Side-chain swaps in a minibinder against a molybdopterin synthase subunit

The target is the sulfur carrier subunit of a bacterial molybdopterin synthase. Its site spans a strand surface (H11, Y65, L86, S88, V90), the nearby P14 and P68, the basic residues R17, R72 and R73, an acidic patch (E82, E84, E85) and the C-terminal tail. The binder has 65 residues, forming two helices joined by a loop. All structures and binding outcomes here come from computation, not measurement.

Target sequence: MISESPVVTVHIPPPLRPYVDGHEEVTASGDTVGEVLVAVGHEYPAFCRKVLQADGSLLAGFAIYLGPTSVRRLEGLATPVEMEELVSIVPTGEAD

Starting binder, the first running best: SRRERRRLLKPLMREIDRMVEAMFEERRRAGGPRRLDPAFQEKVEDAVDEKLDAFAEAMARRARQ

A model of the two together, with the target as the first chain:
Amino acid sequence: MISESPVVTVHIPPPLRPYVDGHEEVTASGDTVGEVLVAVGHEYPAFCRKVLQADGSLLAGFAIYLGPTSVRRLEGLATPVEMEELVSIVPTGEAD
Amino acid sequence: SRRERRRLLKPLMREIDRMVEAMFEERRRAGGPRRLDPAFQEKVEDAVDEKLDAFAEAMARRARQ
Repeated sequence: MISESPVVTVHIPPPLRPYVDGHEEVTASGDTVGEVLVAVGHEYPAFCRKVLQADGSLLAGFAIYLGPTSVRRLEGLATPVEMEELVSIVPTGEAD
Repeated sequence: SRRERRRLLKPLMREIDRMVEAMFEERRRAGGPRRLDPAFQEKVEDAVDEKLDAFAEAMARRARQ
């Protein structure tokens, strides 16, 4: 099945790159920031365990940006995404 | 456009990665806690927010010209 959801670029910070085969960025589709992160986790299960809780919420120690804007100033992981946007992950605490 | 913004954001995010790595390295050398520390998290977020806010202001200024 081909998703009708927007395809976006996800910027991966250096500490998470081992969990996405060393990529600096990956592409994923989803209607919201949270769905995009879940989609990355489907392809890279280790990424999922490092970034998301079982209920789909974000683990502590990361900040998420849609374009230049932190999602904490928006609707969090429920923030809608559009085509050609950049979703960026930034570590804000120790990830081990 | 979103494509143009994304194109300009990519190199900025690489710069932000380096800045954040430097902040973690500096903390490690100073012997700070290795687990989550809300004050350090806020410091990182503030530094990142500052760079991205400046970018957003620059993009808005370009659009008004």

Each step alters the running best, and its swaps are kept only where stated. Positions refer to the binder; names such as Y65 refer to the target unless marked otherwise.

1. The swaps are M to F at position 13, R to N at 14, L to M at 36 and L to I at 52. The old residues touch, respectively, H11 and S88; E24; A60 and G93; and Y65 and P68. If these are introduced, binding is predicted to weaken. The phenylalanine adds Y65 and V90, but the E24 salt bridge and position 36's contacts disappear, perhaps outweighing that gain.

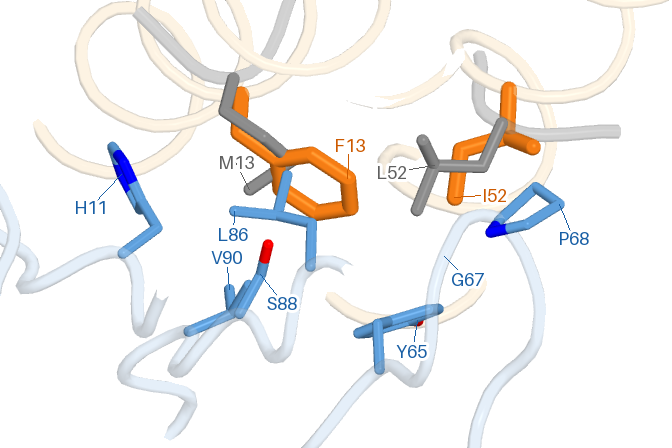
M to F at position 13 and L to I at 52 near target H11, Y65, P68 and V90, with old side chains gray, new ones orange and target residues blue. The close-ups each come from a single predicted structure, whose polar contacts are dashed; the text follows the consensus of the predictions, so the two can differ.

2. K to G at position 10 replaces a salt-bridge partner of E25, and R to K at 34 alters a loop residue grazing E94. Once these are made, the binder is expected to grip about as tightly as the running best. Bridges to E25 and E24 both lapse, suggesting that neither is essential.

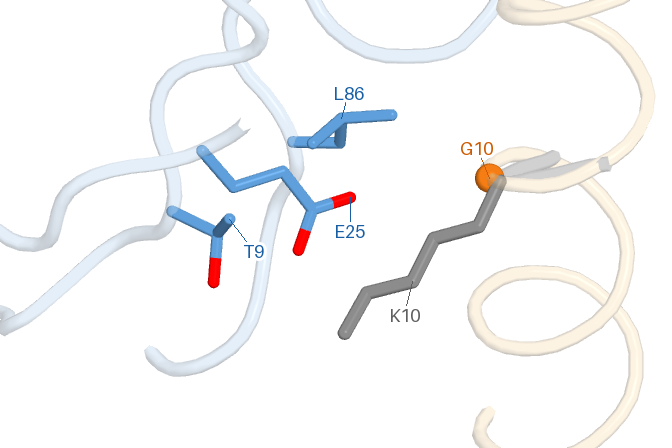
K to G at position 10, with target T9, E25 and L86.

3. This step makes D to S at position 17, E to L at 21 and E to W at 45. The aspartate hydrogen-bonds to H11 and pairs with R17; the glutamates lie against P14 and against R72 and T92, respectively. Predicted binding suffers. Serine keeps the hydrogen bond but loses the charge pair, a plausible cause, while leucine only brushes P14 and tryptophan retains both neighbours.

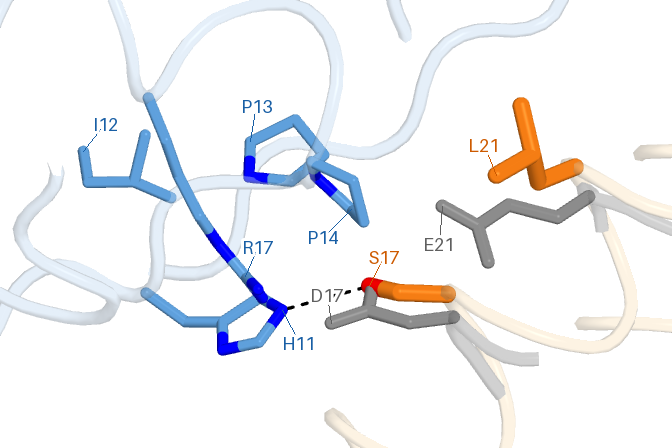
D to S at position 17 and E to L at 21, with target H11, P14 and R17.

4. The swaps are R to L at position 6, R to G at 35, F to L at 40 and V to I at 44. Position 6 rests on E84 and L86, 44 rests on T92, and the other two skim the tail. The variant is predicted to bind better and becomes the running best, carrying all four forward. Contacts hardly change and do not explain the gain, although leucine is a natural nonpolar partner for L86.

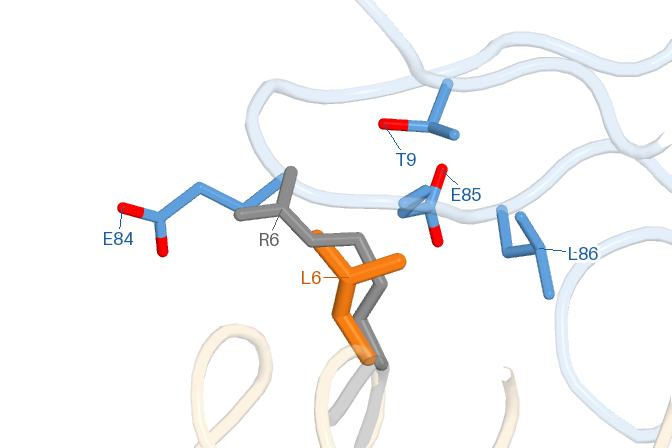
R to L at position 6, with target E84 and L86.

5. Four aromatics enter: D to F at position 17, F to Y at 24, L to F at 36 and F to W at 55. The old residues meet, in order, H11, P14 and R17; P91 through E94; A60 and G93; and, faintly, P68. Applied together, the swaps are predicted to be strongly detrimental. The ring at 17 spreads across H11 through P14 and V90 but forfeits the hydrogen bond and salt bridge, while position 36 disengages. Added packing apparently cannot cover these losses.

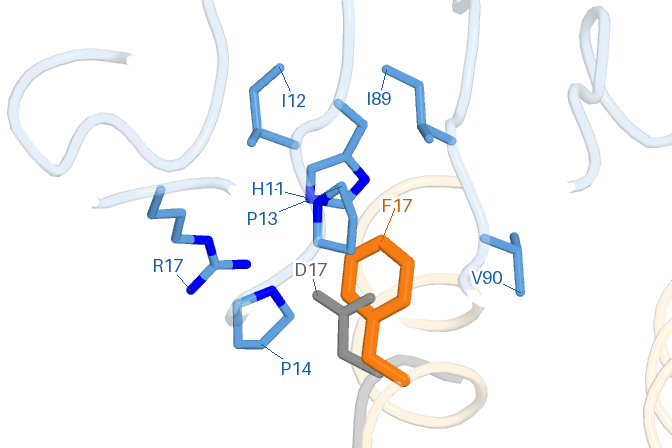
D to F at position 17, with target H11, P14, R17 and V90.

6. R to W at position 3 replaces a salt-bridge partner of E84, and F to Y at 24 alters the ring lying along P91 through E94. If both are introduced, modelled binding weakens. The E84 bridge is lost, and tyrosine hydrogen-bonds to the tail backbone but stops packing against P91 and T92. Either change could be responsible.

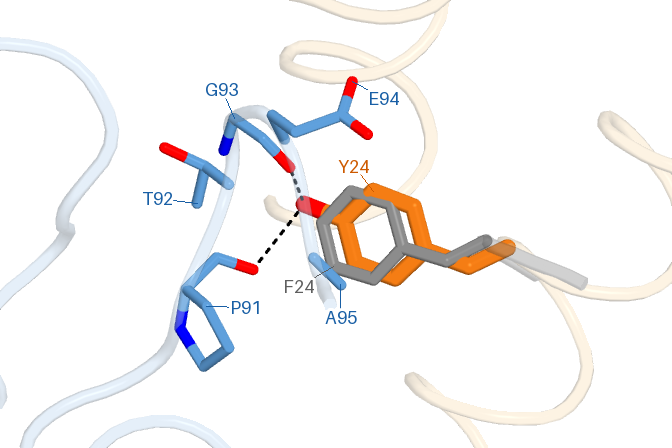
F to Y at position 24, with target P91 through A95.

7. The swaps are R to K at position 2, D to H at 17 and F to I at 24. The old residues engage E82 through E85; H11, P14 and R17; and P91 through E94. Once they are made, the predicted grip is looser than the running best's. Lysine keeps only the E82 bridge, histidine bonds to H11 without pairing with R17, and isoleucine leaves P91 and T92. The cost may be shared.

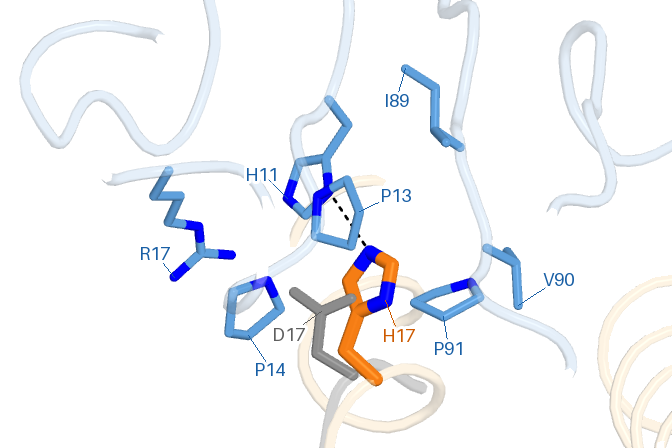
D to H at position 17, with target H11, P14 and R17.

8. R to N at position 34 changes a residue with only a glancing contact to D96, and I to T at 44 changes one resting on T92. Computed binding suffers. Asparagine makes no lasting contact, while threonine still meets T92. Less nonpolar surface at 44, or less positive charge near the acidic tail, may be the reason.

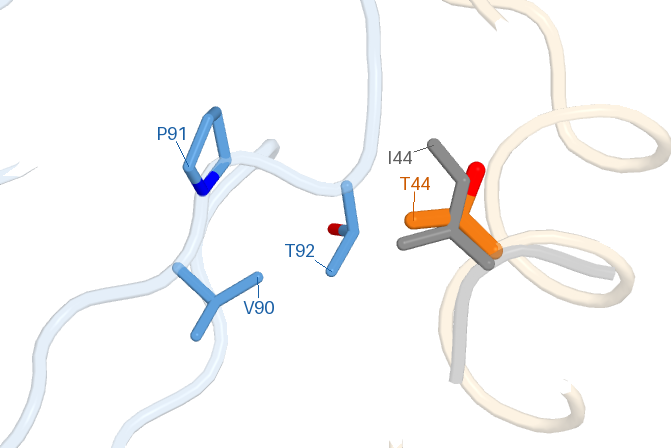
I to T at position 44, with target V90, P91 and T92.

9. This step makes L to K at position 9, R to Q at 14 and A to N at 56. The leucine sits against G67 and L86, the arginine grazes H11 and E24, and the alanine meets P68. The variant is predicted to bind far worse. Lysine hydrogen-bonds to the G67 backbone, asparagine stays on P68, and binder D53 loses its bridge to R73. Polar groups probably suit these nonpolar contacts poorly.

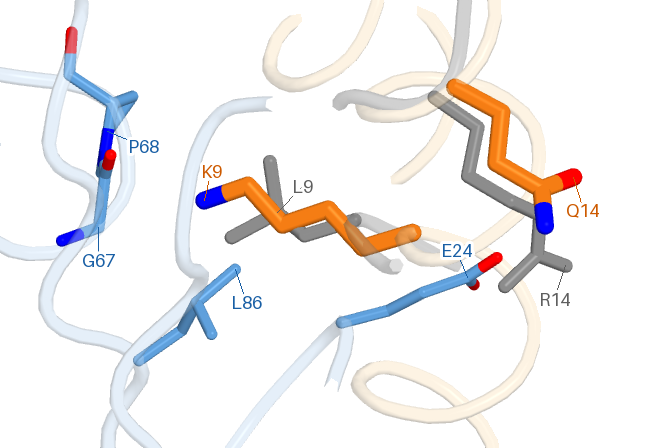
L to K at position 9 and R to Q at 14, with target E24, G67 and L86.

10. R to A at position 5 replaces a residue that touches P68 and pairs with E85, and E to V at 45 replaces one lying against R72. Applied to this binder, the pair is predicted to be neutral. Both positions largely withdraw from the target, so their contacts appear dispensable.

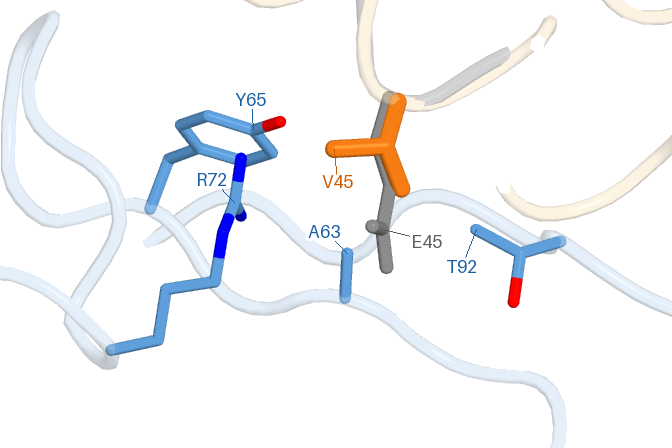
E to V at position 45, with target Y65, R72 and T92.

11. The swaps are L to V at position 9, G to A at 35, L to R at 36 and D to Y at 49. The first three old residues meet G67 and L86; E94, lightly; and A60 and G93. The aspartate hydrogen-bonds to Y65 and bridges R72 and R73. If these are introduced, binding is expected to weaken sharply. Tyrosine makes none of those bonds, binder D53 also releases R73, and valine falls short of G67. Leaving both target arginines unpaired is a likely contributor.

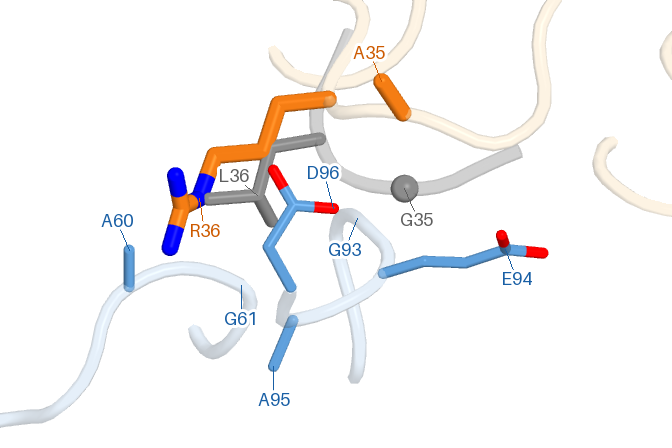
L to R at position 36 and G to A at 35, with target A60, G93 and E94.

12. D to Y at position 17 changes the partner of H11, P14 and R17, and L to V at 52 shortens a side chain on Y65 and P68. Once both are made, the modelled grip loosens. Valine keeps its neighbours, and tyrosine packs broadly and hydrogen-bonds to H11 and the I89 backbone. The R17 bridge is again missing, suggesting that charge matters more here than coverage.

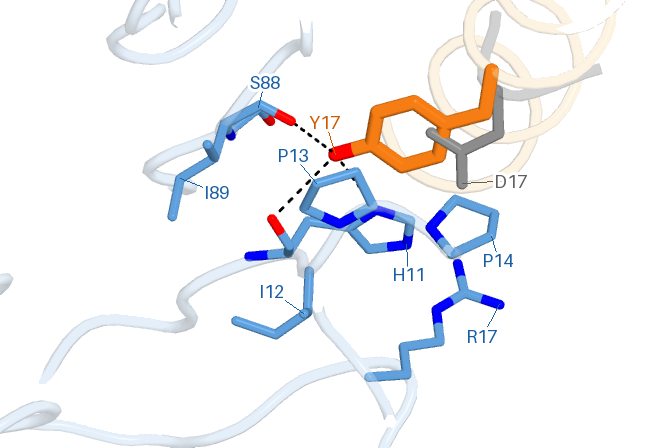
D to Y at position 17, with target H11, P14, R17 and I89.

13. The swaps are F to R at position 24, R to W at 27 and L to N at 36. The phenylalanine lines P91 through E94, the arginine has no stable contact, and the leucine touches A60 and G93. Predicted binding improves, and all three enter the running best. The new arginine keeps P91, bonds to the G93 backbone and pairs with E94; tryptophan brushes E94 and asparagine retains A60. A positive charge plausibly suits the acidic tail, though no swap is isolated.

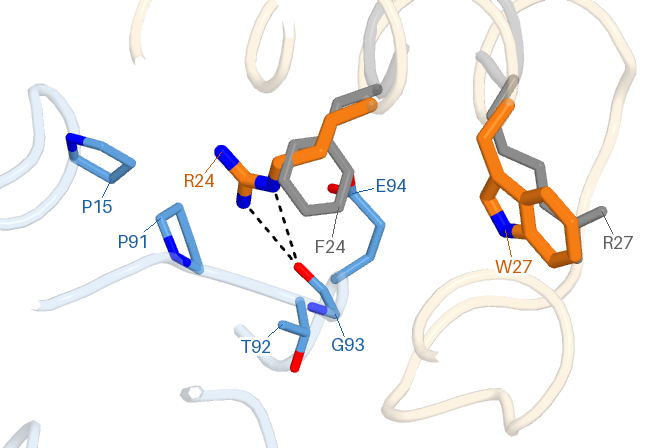
F to R at position 24 and R to W at 27, with target P91, G93 and E94.

14. R to F at position 24 reverses the swap facing P91, G93 and E94, alongside Q to E at 41 and I to V at 44, both on T92. The variant is predicted to bind about as well. Phenylalanine regains its packing along P91 through E94, and the other two stay on T92. Arginine alone therefore may not account for the previous gain.

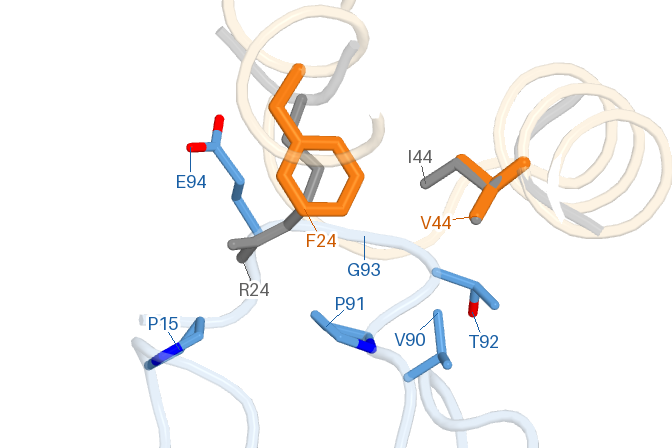
R to F at position 24 and I to V at 44, with target P91 through E94.

15. This step makes K to Y at position 10, E to R at 21, R to K at 34 and D to Q at 49. The old residues engage E25; P14 and P15; E94 and D96, weakly; and Y65, R72 and R73. Together, the swaps are predicted to be detrimental. Tyrosine shifts to T9, position 21 disengages, and glutamine bonds to the P68 backbone but forms no salt bridge. Since similar changes at 10 and 34 are tolerated in step 2, positions 49 and 21 are likelier causes.

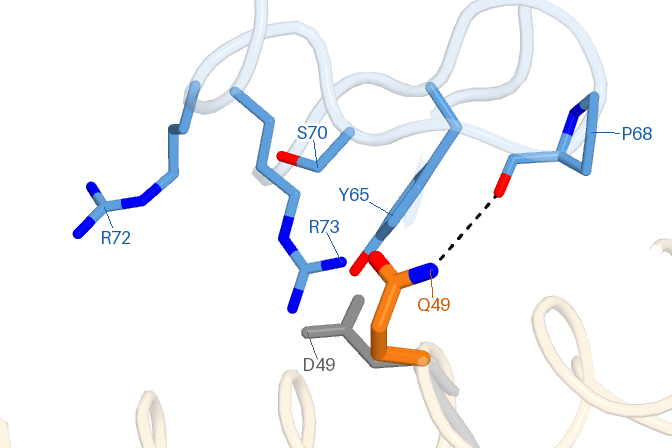
D to Q at position 49, with target Y65, P68, R72 and R73.

16. The swaps are R to P at position 3, M to L at 13, G to Q at 35 and L to M at 52. The old residues contact E84; H11 and S88; E94; and Y65 and P68. If these are introduced, predicted binding stays about the same. Leucine keeps H11 and trades S88 for L86, while positions 35 and 52 keep their partners. The E84 bridge disappears without evident cost, pointing toward tyrosine as the problem in step 6.

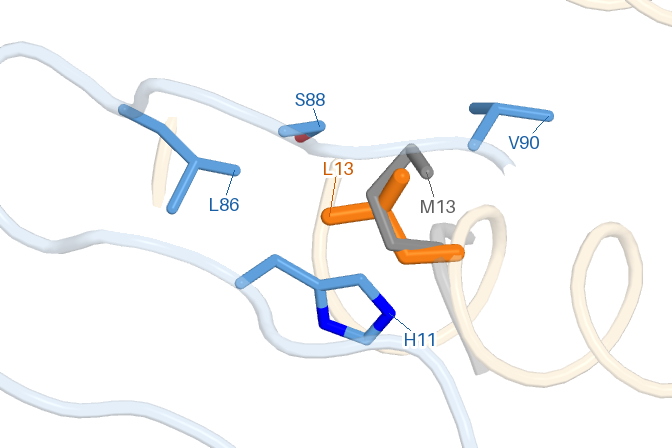
M to L at position 13, with target H11, L86 and S88.

17. Q to A at position 41 trims a residue resting on T92, and K to V at 51 changes one that stays clear of the target. Once both are made, the binder is predicted to grip more tightly than the running best, and both are kept. Neither gains a contact, but binder R24 exchanges its E94 salt bridge for backbone hydrogen bonds to E94 and A95. The benefit may be indirect, through helix stability or room for the tail.

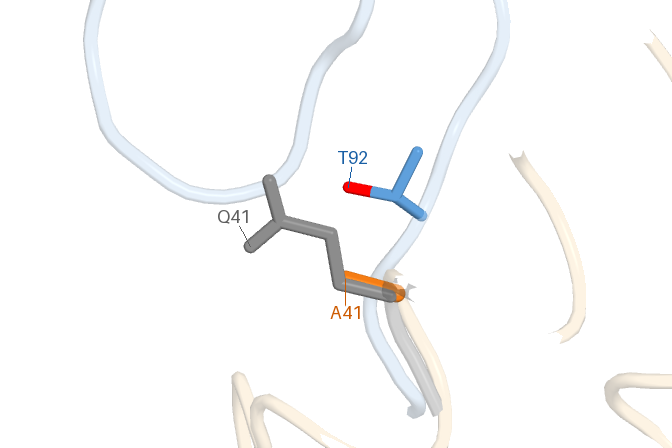
Q to A at position 41, with target T92.

The best design overall combines steps 4, 13 and 17. It is predicted to bind far better than the start, with a confidently modelled interface.

Final sequence: SRRERLRLLKPLMREIDRMVEAMREEWRRAGGPRGNDPALAEKIEDAVDEVLDAFAEAMARRARQ

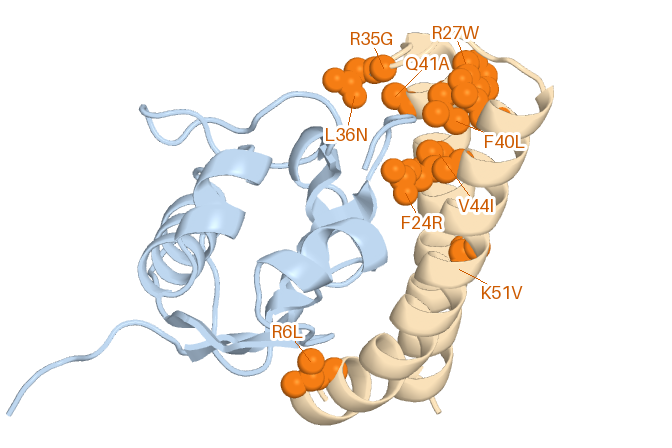
The final complex, with the target pale blue, the binder pale orange and side chains that differ from the start as orange spheres.

The predictions favor two acidic anchors: aspartate at position 17, facing H11 and R17, and aspartate at 49, facing Y65, R72 and R73 with support from binder D53. Every variant replacing either anchor fares worse, although each also carries other swaps. Between them, the models favor nonpolar side chains: leucine at 9 against G67 and L86, methionine or leucine at 13 against H11, and leucine or methionine at 52 against Y65 and P68. Isoleucine or valine at 44 suits T92.

At the tail, arginine or phenylalanine at 24 keeps contact with P91, and in the final model binder R24, R28 and R34 pair with E94 or D96. Binder R2 engages the acidic patch, while the salt bridges from positions 3, 5 and 10 appear optional. The predictions argue against trading the anchors' charges for aromatic bulk, placing lysine or valine at 9, using β-branched residues at 52, or putting tyrosine or isoleucine at 24.